Interviewer: What is the target, and where does the antibody sit on it?

Designer: It is a SirA family protein from Clostridia. The antibody Fv covers a patch of loops and the adjoining parts of strands and helices.

Interviewer: Here is the target sequence: MHEIDCLGDMCPIPIMKLKQCREIKEHGGQIKLVTDHSCVVESIGSYCRKMHLKMETVEPMNGIWELYITV

And here is the starting Fv: VH: QVQLQQSAAELARPGASVKMSCKASGYTFTSYYIHWVKQRPGQGLEWIGYILPRYGKIEYNQNFKDKTTLTADKSSSTAYMQLNSLTSEDSAVYYCARGDKRRGLDYWGQGTLVTVSA VL: DIVLTQSPASLAVSLGQRATISCRASESLLESGANKLNWFQQTPGQPPKLLIYGASKLHSGVPARFSGSGSGTDFSLNIHPMEEDDTAMYFCQQGFFRRYTFGGGTKLEIK

Predicted structure:
Amino acid sequence: MHEIDCLGDMCPIPIMKLKQCREIKEHGGQIKLVTDHSCVVESIGSYCRKMHLKMETVEPMNGIWELYITV
Amino acid sequence: QVQLQQSAAELARPGASVKMSCKASGYTFTSYYIHWVKQRPGQGLEWIGYILPRYGKIEYNQNFKDKTTLTADKSSSTAYMQLNSLTSEDSAVYYCARGDKRRGLDYWGQGTLVTVSA
Amino acid sequence: DIVLTQSPASLAVSLGQRATISCRASESLLESGANKLNWFQQTPGQPPKLLIYGASKLHSGVPARFSGSGSGTDFSLNIHPMEEDDTAMYFCQQGFFRRYTFGGGTKLEIK
């Protein structure tokens, strides 16, 4: 599983990091993205719906989200 | 119940280093930030930095970046702060406090007094 | 860093009266609809205690005579009615994004 640390990153940095990862470019794998901004959850969610990618979201602590994406 | 138990007072000479601890209990250690705050006698509060134990993420106040090192041990639910190159300006009480992004610094340790004297 | 300016530096209030403490931020503390401004009480020899978070939300176990208000850059802490146990230092604190700063403090005493 590829982990992407987006703690402290504002939109659009997290979506840019996601689009640059090998799993997206090669159409396969699992990604964990960590963010502390709710706008990122919306942005990544919209992208995943558009690209037909499965995404699960958990909030393991207040104001921190882990996004699990299957490509 | 939430508790942050800090280590005992330190007496140190100029130029030395000290390392203090903050033991957390009564909550899930990895679900909160641990912040460190300095208070010199009769003075206000200065934010030093935080560590987020879940990811090992650390942020420092620029003024403390070269003075301090923050670490955490998840297995013992303990955060640590090391102060380097001590001067009399470092004589203060140092607090640890837990927090999250929404509710701020809701529980504090009792403080560790550091006294730097020749 | 965001500077927090508290006023007054010292305040004396009679029992049962209203105490009001101001905090002004050098930049807006509004992040995604939430004001990242907190208030703390500190009695001598004790650590600070959280009173108010998010500018106006009362922390668990804090008496209802404490209240906070304001938005953006201008904030207030109110204590009404003033009680003997409220003699303390009061600090505002901001946690906007990744930077944390405290106001200079206000000493509150019984008149």

How should I read the comparisons?

Designer: Every structure and binding outcome here is computed, not measured. Each mutant is compared with the template, the best design so far. H: and L: mark the antibody's heavy and light chains, each numbered sequentially, and residues without a prefix are the target's.

Interviewer: Do H:T30I, H:L52A and L:R98K give better predicted affinity than the starting design has?

Designer: No, poorer predicted affinity. In CDR-H2, H:L52 rests against M61, and alanine loses that contact, although its neighbors pick up M61. H:I30 stays as peripheral as the threonine, and L:K98 keeps the arginine's contact with G8. The shortened leucine is a plausible cause, but it is not isolated.

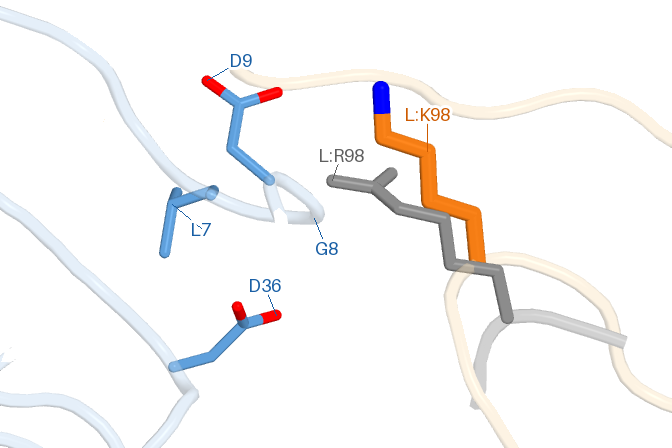
L:R98K near L7, G8, D9 and D36, with the old side chain gray, the new one orange and target residues blue. The close-ups each come from a single predicted structure, whose polar contacts are dashed; some don't hold up in repeat predictions, and the text doesn't count them.

Interviewer: Up, down or flat: how do H:R54N and L:F97Y affect predicted binding?

Designer: Down. H:R54 lies against P60 and forms a salt bridge with E66, and the short, neutral asparagine does neither. In CDR-L3, tyrosine meets M10 and H37 just as phenylalanine does, so I suspect the missing arginine.

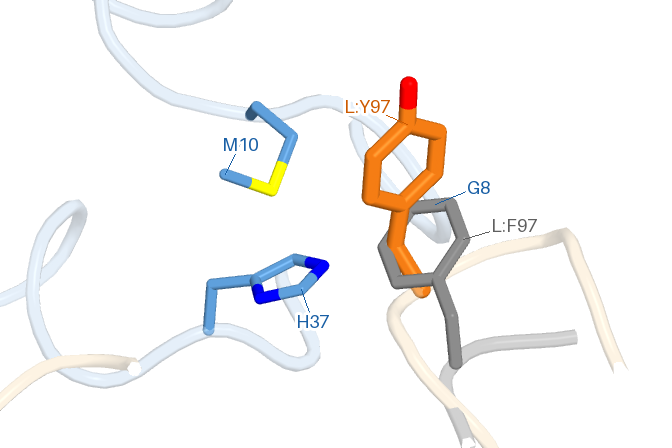
L:F97Y beside G8, M10 and H37.

Interviewer: With H:Y33F, H:K101G and L:F97G, would the modeled complex be more or less stable?

Designer: More stable, so this becomes the template. H:F33 in CDR-H1 keeps M61 and adds I64, which H:Y55 releases. In CDR-H3, H:G101 trades the lysine's salt bridge with D36 for a backbone-to-backbone hydrogen bond with N62. L:G97 gives up M10 and H37, while L:E31 gains contact with H37. Removing two large side chains may let the loops settle closer, though no single substitution can take the credit.

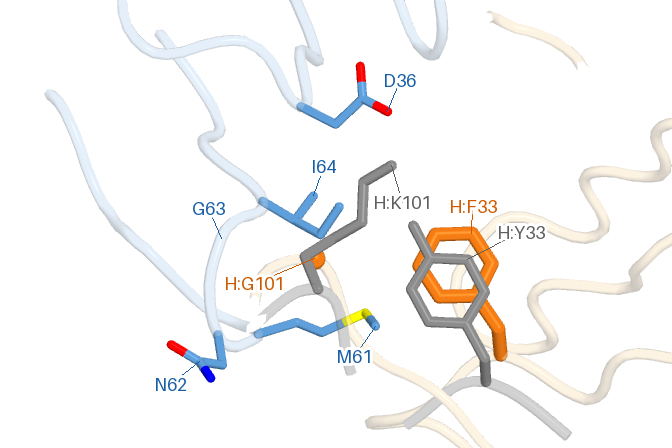
H:K101G and H:Y33F with D36, M61, N62, G63 and I64.

Interviewer: Would H:Y55E and H:G101H be expected to make binding worse or better?

Designer: Far worse. In the template, H:Y55 touches V34 and hydrogen-bonds to E66, and H:G101 bonds to the N62 backbone. The mutant cannot be placed reliably, so I can only infer that glutamate repels E66 or histidine crowds the loop.

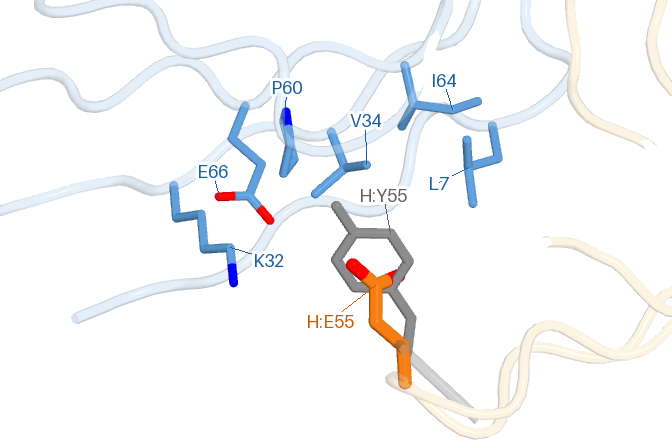
H:Y55E laid onto the template's pose, near L7, V34, I64 and E66.

Interviewer: Would ordering H:L52I with H:R54Y give me a better predicted binder?

Designer: No, a worse one by prediction. Isoleucine preserves the contact with M61. Tyrosine covers P60 and M61 as arginine does, but cannot form the salt bridge with E66, which suggests that packing alone is insufficient there. Farther off, L:F96 loses a backbone hydrogen bond to H37.

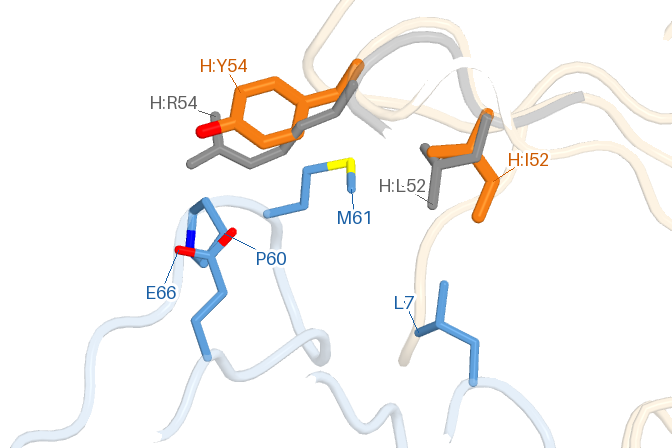
H:R54Y and H:L52I with L7, P60, M61 and E66.

Interviewer: Do H:F33W, H:L52M and H:Y55K improve on the template's computed affinity?

Designer: No, much poorer computed affinity. The original residues cover M61, I64 and V34 and hydrogen-bond to E66. The mutant has no trustworthy pose, so contacts cannot explain the result. Reshaping three side chains over a largely hydrophobic patch may spoil the fit.

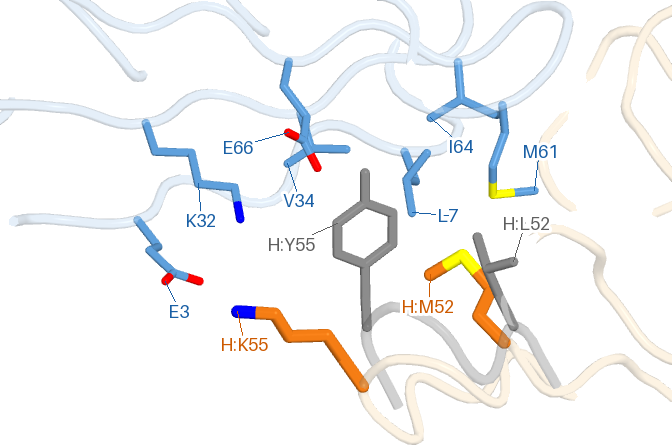
H:Y55K and H:L52M laid onto the template's pose, near V34, M61, I64 and E66.

Interviewer: Does predicted binding go up, down or stay flat with L:E31D and L:F96Y?

Designer: Up, and both join the template. In CDR-L1, L:E31 hydrogen-bonds to the S38 backbone. Aspartate keeps that bond, reaches the C39 backbone too and bonds further with S38, while neighboring L:S32 shifts a hydrogen bond from S38 to the C39 backbone. L:Y96 retains the phenylalanine's contacts with M10 and H37. The shorter carboxylate probably fits this helix end better, though the tyrosine may contribute.

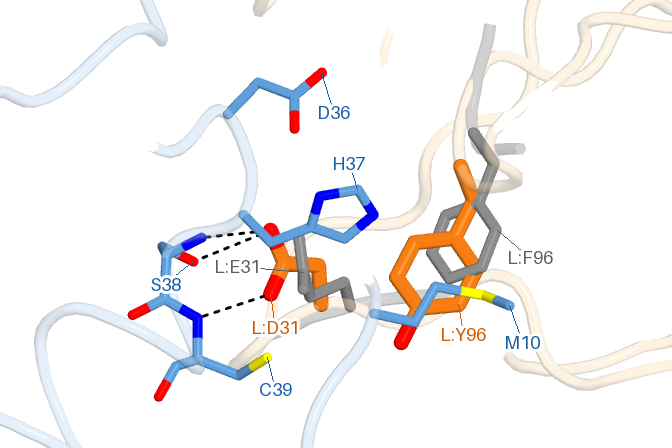
L:E31D and L:F96Y with M10, D36, H37, S38 and C39.

Interviewer: If H:Y55V, H:R103Y and L:Y96L went in, would the modeled complex be more or less stable?

Designer: Much less stable. Two rings disappear: H:Y55, which meets L7, V34 and E66, and L:Y96, which lies against M10 and H37. H:R103 only grazes N62. Smaller aliphatic side chains may leave gaps, but without a dependable pose that remains a guess.

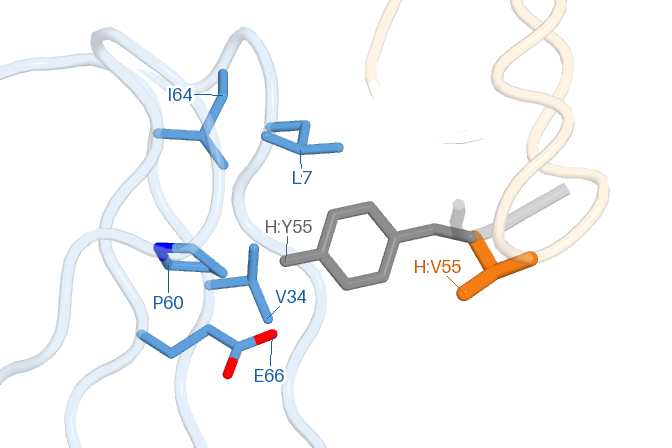
H:Y55V among L7, V34, P60, I64 and E66.

Interviewer: Would H:K57R, H:D100N and L:R98L make predicted binding worse or better?

Designer: Much worse. H:R57 preserves the salt bridge with D5, but H:N100 loses the hydrogen bond to N62. L:L98 touches L7, G8 and D36, yet lacks the arginine's salt bridge with D9 and its bond to the L7 backbone. L:D31 also loses some bonds to S38. The added packing apparently cannot replace these polar contacts.

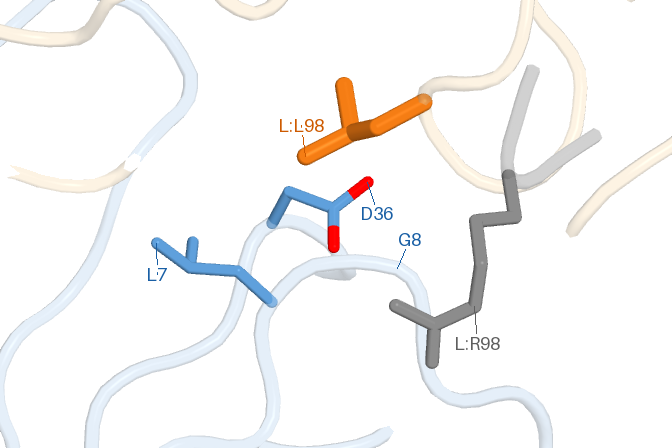
L:R98L near L7, G8 and D36, with the template laid onto the new pose.

Interviewer: Is a mutant with L:D31N and L:R98T expected to be a better binder than I have now?

Designer: No, it is expected to be worse. Asparagine leaves the S38 and C39 network and rests against M10. It is about the size of aspartate, so the charge probably matters. Threonine also gives up the salt bridge with D9 and only brushes L7 and G8, so either substitution could be responsible.

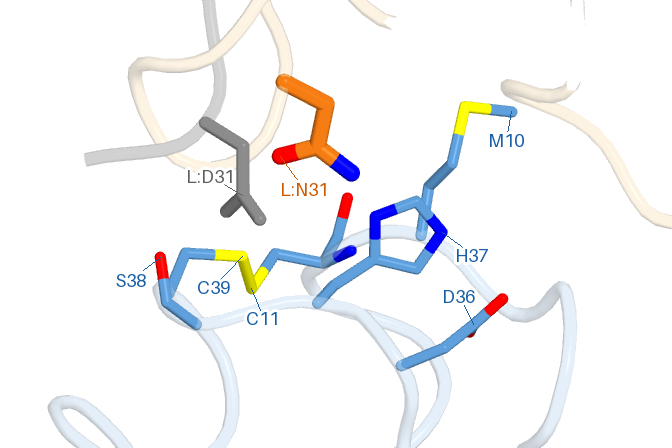
L:D31N with M10, H37, S38 and C39.

Interviewer: Do H:Y32S, L:S32K and L:G97I give better modeled affinity than the template has?

Designer: No, far poorer modeled affinity. H:S32, like the tyrosine, hardly reaches M61. L:K32 gains a salt bridge with E42 but loses the serine's bond to the C39 backbone, and L:D31 loses a bond to S38. L:I97 makes fuller contact with M10 than glycine does. Extra bulk may disturb a close fit even as it adds contacts.

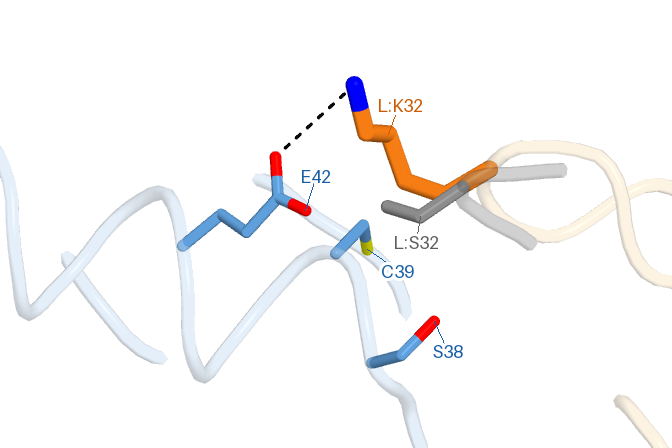
L:S32K beside S38, C39 and E42.

Interviewer: Up, down or flat: what is the prediction for H:Y32E, H:R102Y and L:R98F?

Designer: Sharply down. H:Y32 is marginal, but H:R102 pairs with E59 and L:R98 with D9. Neutral rings cannot supply either salt bridge, which is a likely cause, although no reliable pose shows what they do instead.

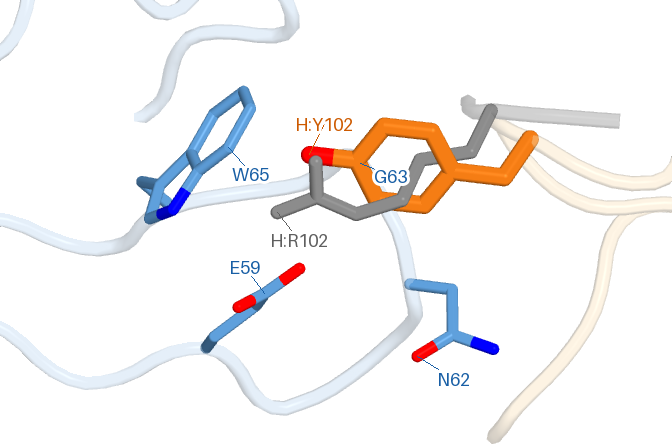
H:R102Y with E59, N62, G63 and W65.

Interviewer: Would H:Y55M with H:R102Y make the computed complex more or less stable?

Designer: Far less stable. Methionine still touches L7 and V34, and the new tyrosine still touches N62 and G63. What disappears is polar: the hydrogen bonds to E66 and N62, and the salt bridge with E59. That suggests packing alone is insufficient at one or both positions.

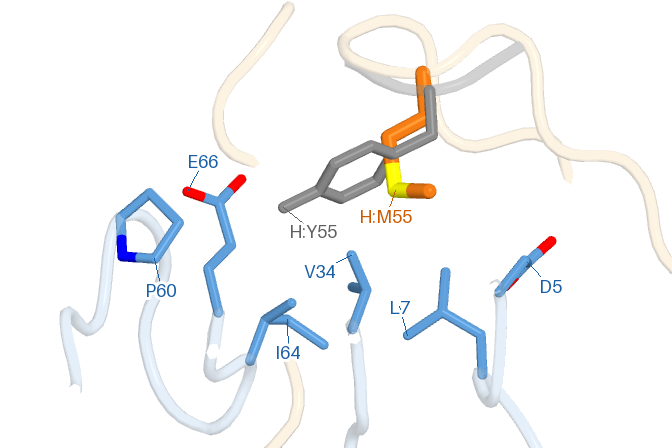
H:Y55M near L7, V34, I64 and E66.

Interviewer: Hypothetically, would H:R54I and L:K36Y make modeled binding worse or better?

Designer: Worse by a wide margin. Isoleucine keeps M61 but loses P60 and the salt bridge with E66. L:Y36, like the lysine, only skims the target. H:L52 also loses M61, and L:D31 loses contacts with H37 and S38, so the damage may involve both chains.

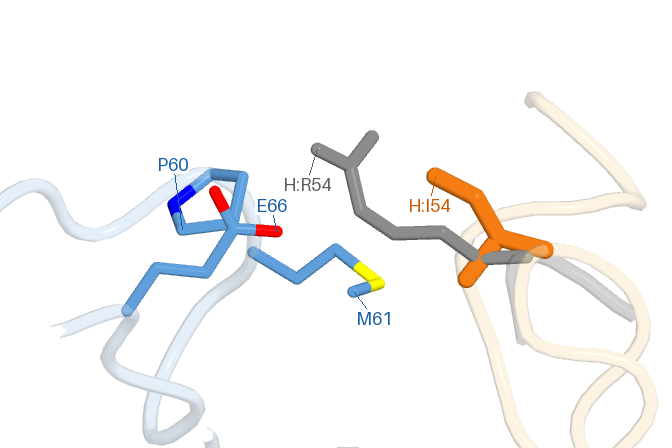
H:R54I beside P60, M61 and E66.

Interviewer: Would ordering H:R54P with L:R98I give me a better binder, going by the predictions?

Designer: No, a worse predicted binder. Proline scarcely reaches M61, and isoleucine keeps only G8. The salt bridges with E66 and D9 both vanish, again suggesting that these acidic spots need positive partners.

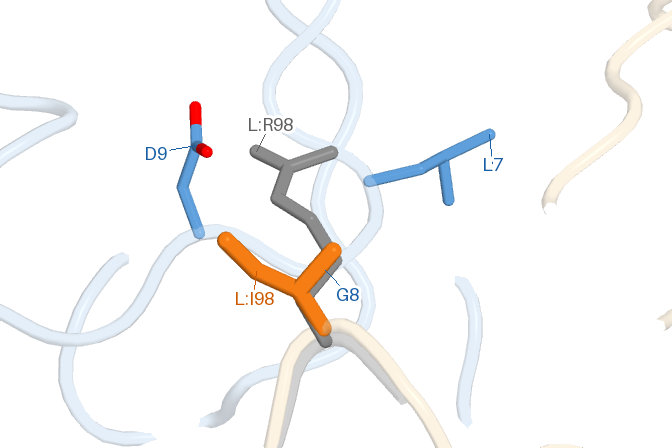
L:R98I beside L7, G8 and D9.

Interviewer: Do H:Y55T and L:S32N give better predicted affinity?

Designer: No, much poorer predicted affinity. Threonine holds none of the tyrosine's contacts with L7, V34 and E66, probably because it is too short. Asparagine keeps the serine's hydrogen bond to E42 but not the one to the C39 backbone, and L:D31 loses a bond to S38.

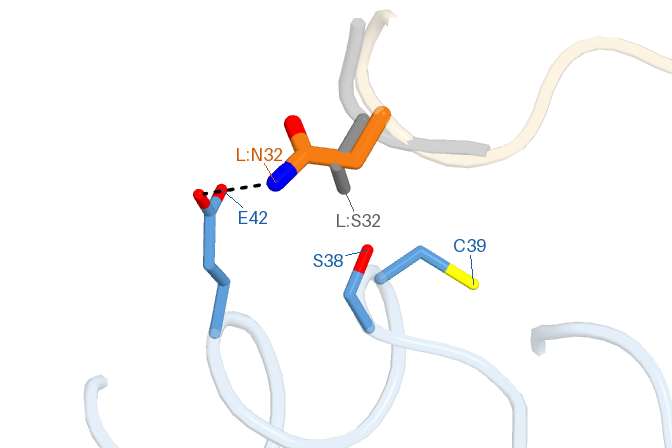
L:S32N with S38, C39 and E42.

Interviewer: Is computed binding up, down or flat with H:L52I and L:D31L?

Designer: Steeply down. Isoleucine again preserves contact with M61. L:L31 touches M10 and H37, but its side chain cannot accept hydrogen bonds from S38 and C39, and L:S32 loses its bonds to C39 and E42 as well. The collapse of that network is the likelier cause.

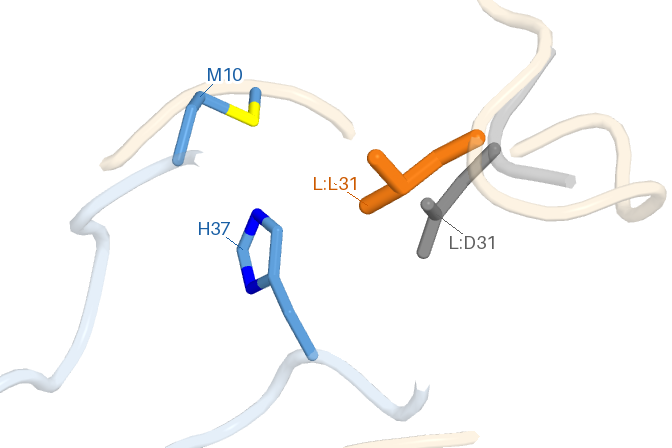
L:D31L near M10 and H37, with the template laid onto the new pose.

Interviewer: If H:L52S and L:R98K went in, would the predicted complex be more or less stable?

Designer: Less stable. Serine retains little of the leucine's contact with M61. Lysine keeps the positive charge, yet loses both the salt bridge with D9 and the bond to the L7 backbone. Arginine's longer reach and multiple hydrogen-bond donors may be needed to span them.

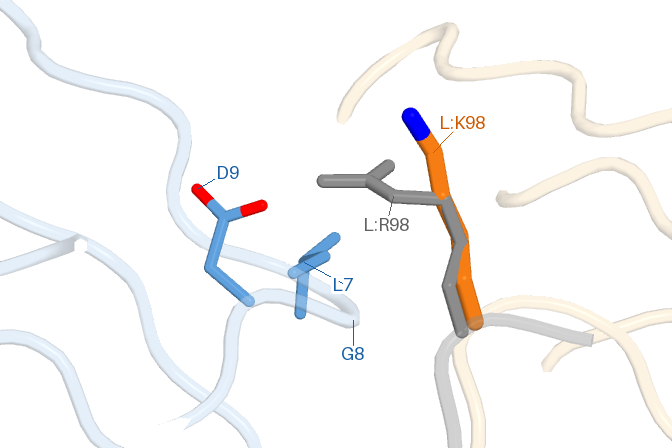
L:R98K beside L7, G8 and D9.

Interviewer: Which design is best overall?

Designer: The template carrying H:Y33F, H:K101G, L:E31D, L:F96Y and L:F97G. It is predicted to bind far better than the start, and its interface is modeled with confidence.

Its sequence is: VH: QVQLQQSAAELARPGASVKMSCKASGYTFTSYFIHWVKQRPGQGLEWIGYILPRYGKIEYNQNFKDKTTLTADKSSSTAYMQLNSLTSEDSAVYYCARGDGRRGLDYWGQGTLVTVSA VL: DIVLTQSPASLAVSLGQRATISCRASESLLDSGANKLNWFQQTPGQPPKLLIYGASKLHSGVPARFSGSGSGTDFSLNIHPMEEDDTAMYFCQQGYGRRYTFGGGTKLEIK

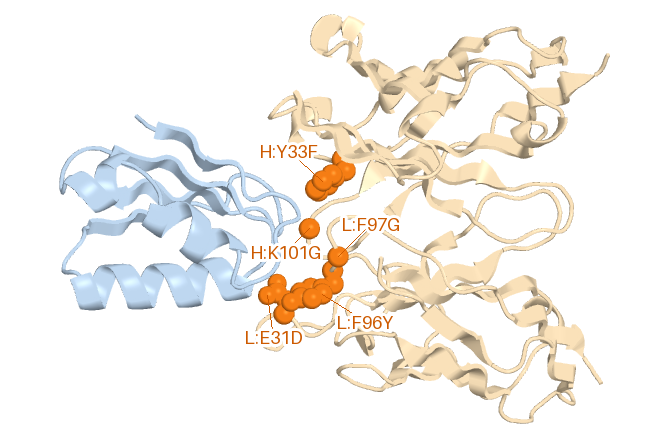
The final complex, with the target pale blue, the binder pale orange and side chains that differ from the start as orange spheres.

Interviewer: So what does this target want from a binder?

Designer: The predictions favor long positive side chains facing its acids: H:R54 at E66, H:K57 at D5, H:R102 at E59 and L:R98 at D9. They favor hydrophobic contact from H:F33 on I64 and H:L52 on M61, an aromatic ring at L:96 against M10 and H37, and a tyrosine at H:55 that covers L7 and V34 while bonding to E66.

Near the target's backbone, they favor small residues: H:D100 and H:G101 at N62, and L:D31 and L:S32 at S38 and C39, along with glycine at L:97. Because the substitutions come in groups, these individual roles are inferences. Together, the predictions argue against trading salt bridges or hydrogen bonds for packing alone, replacing H:Y55, shrinking H:L52, or adding bulk beside S38 and C39.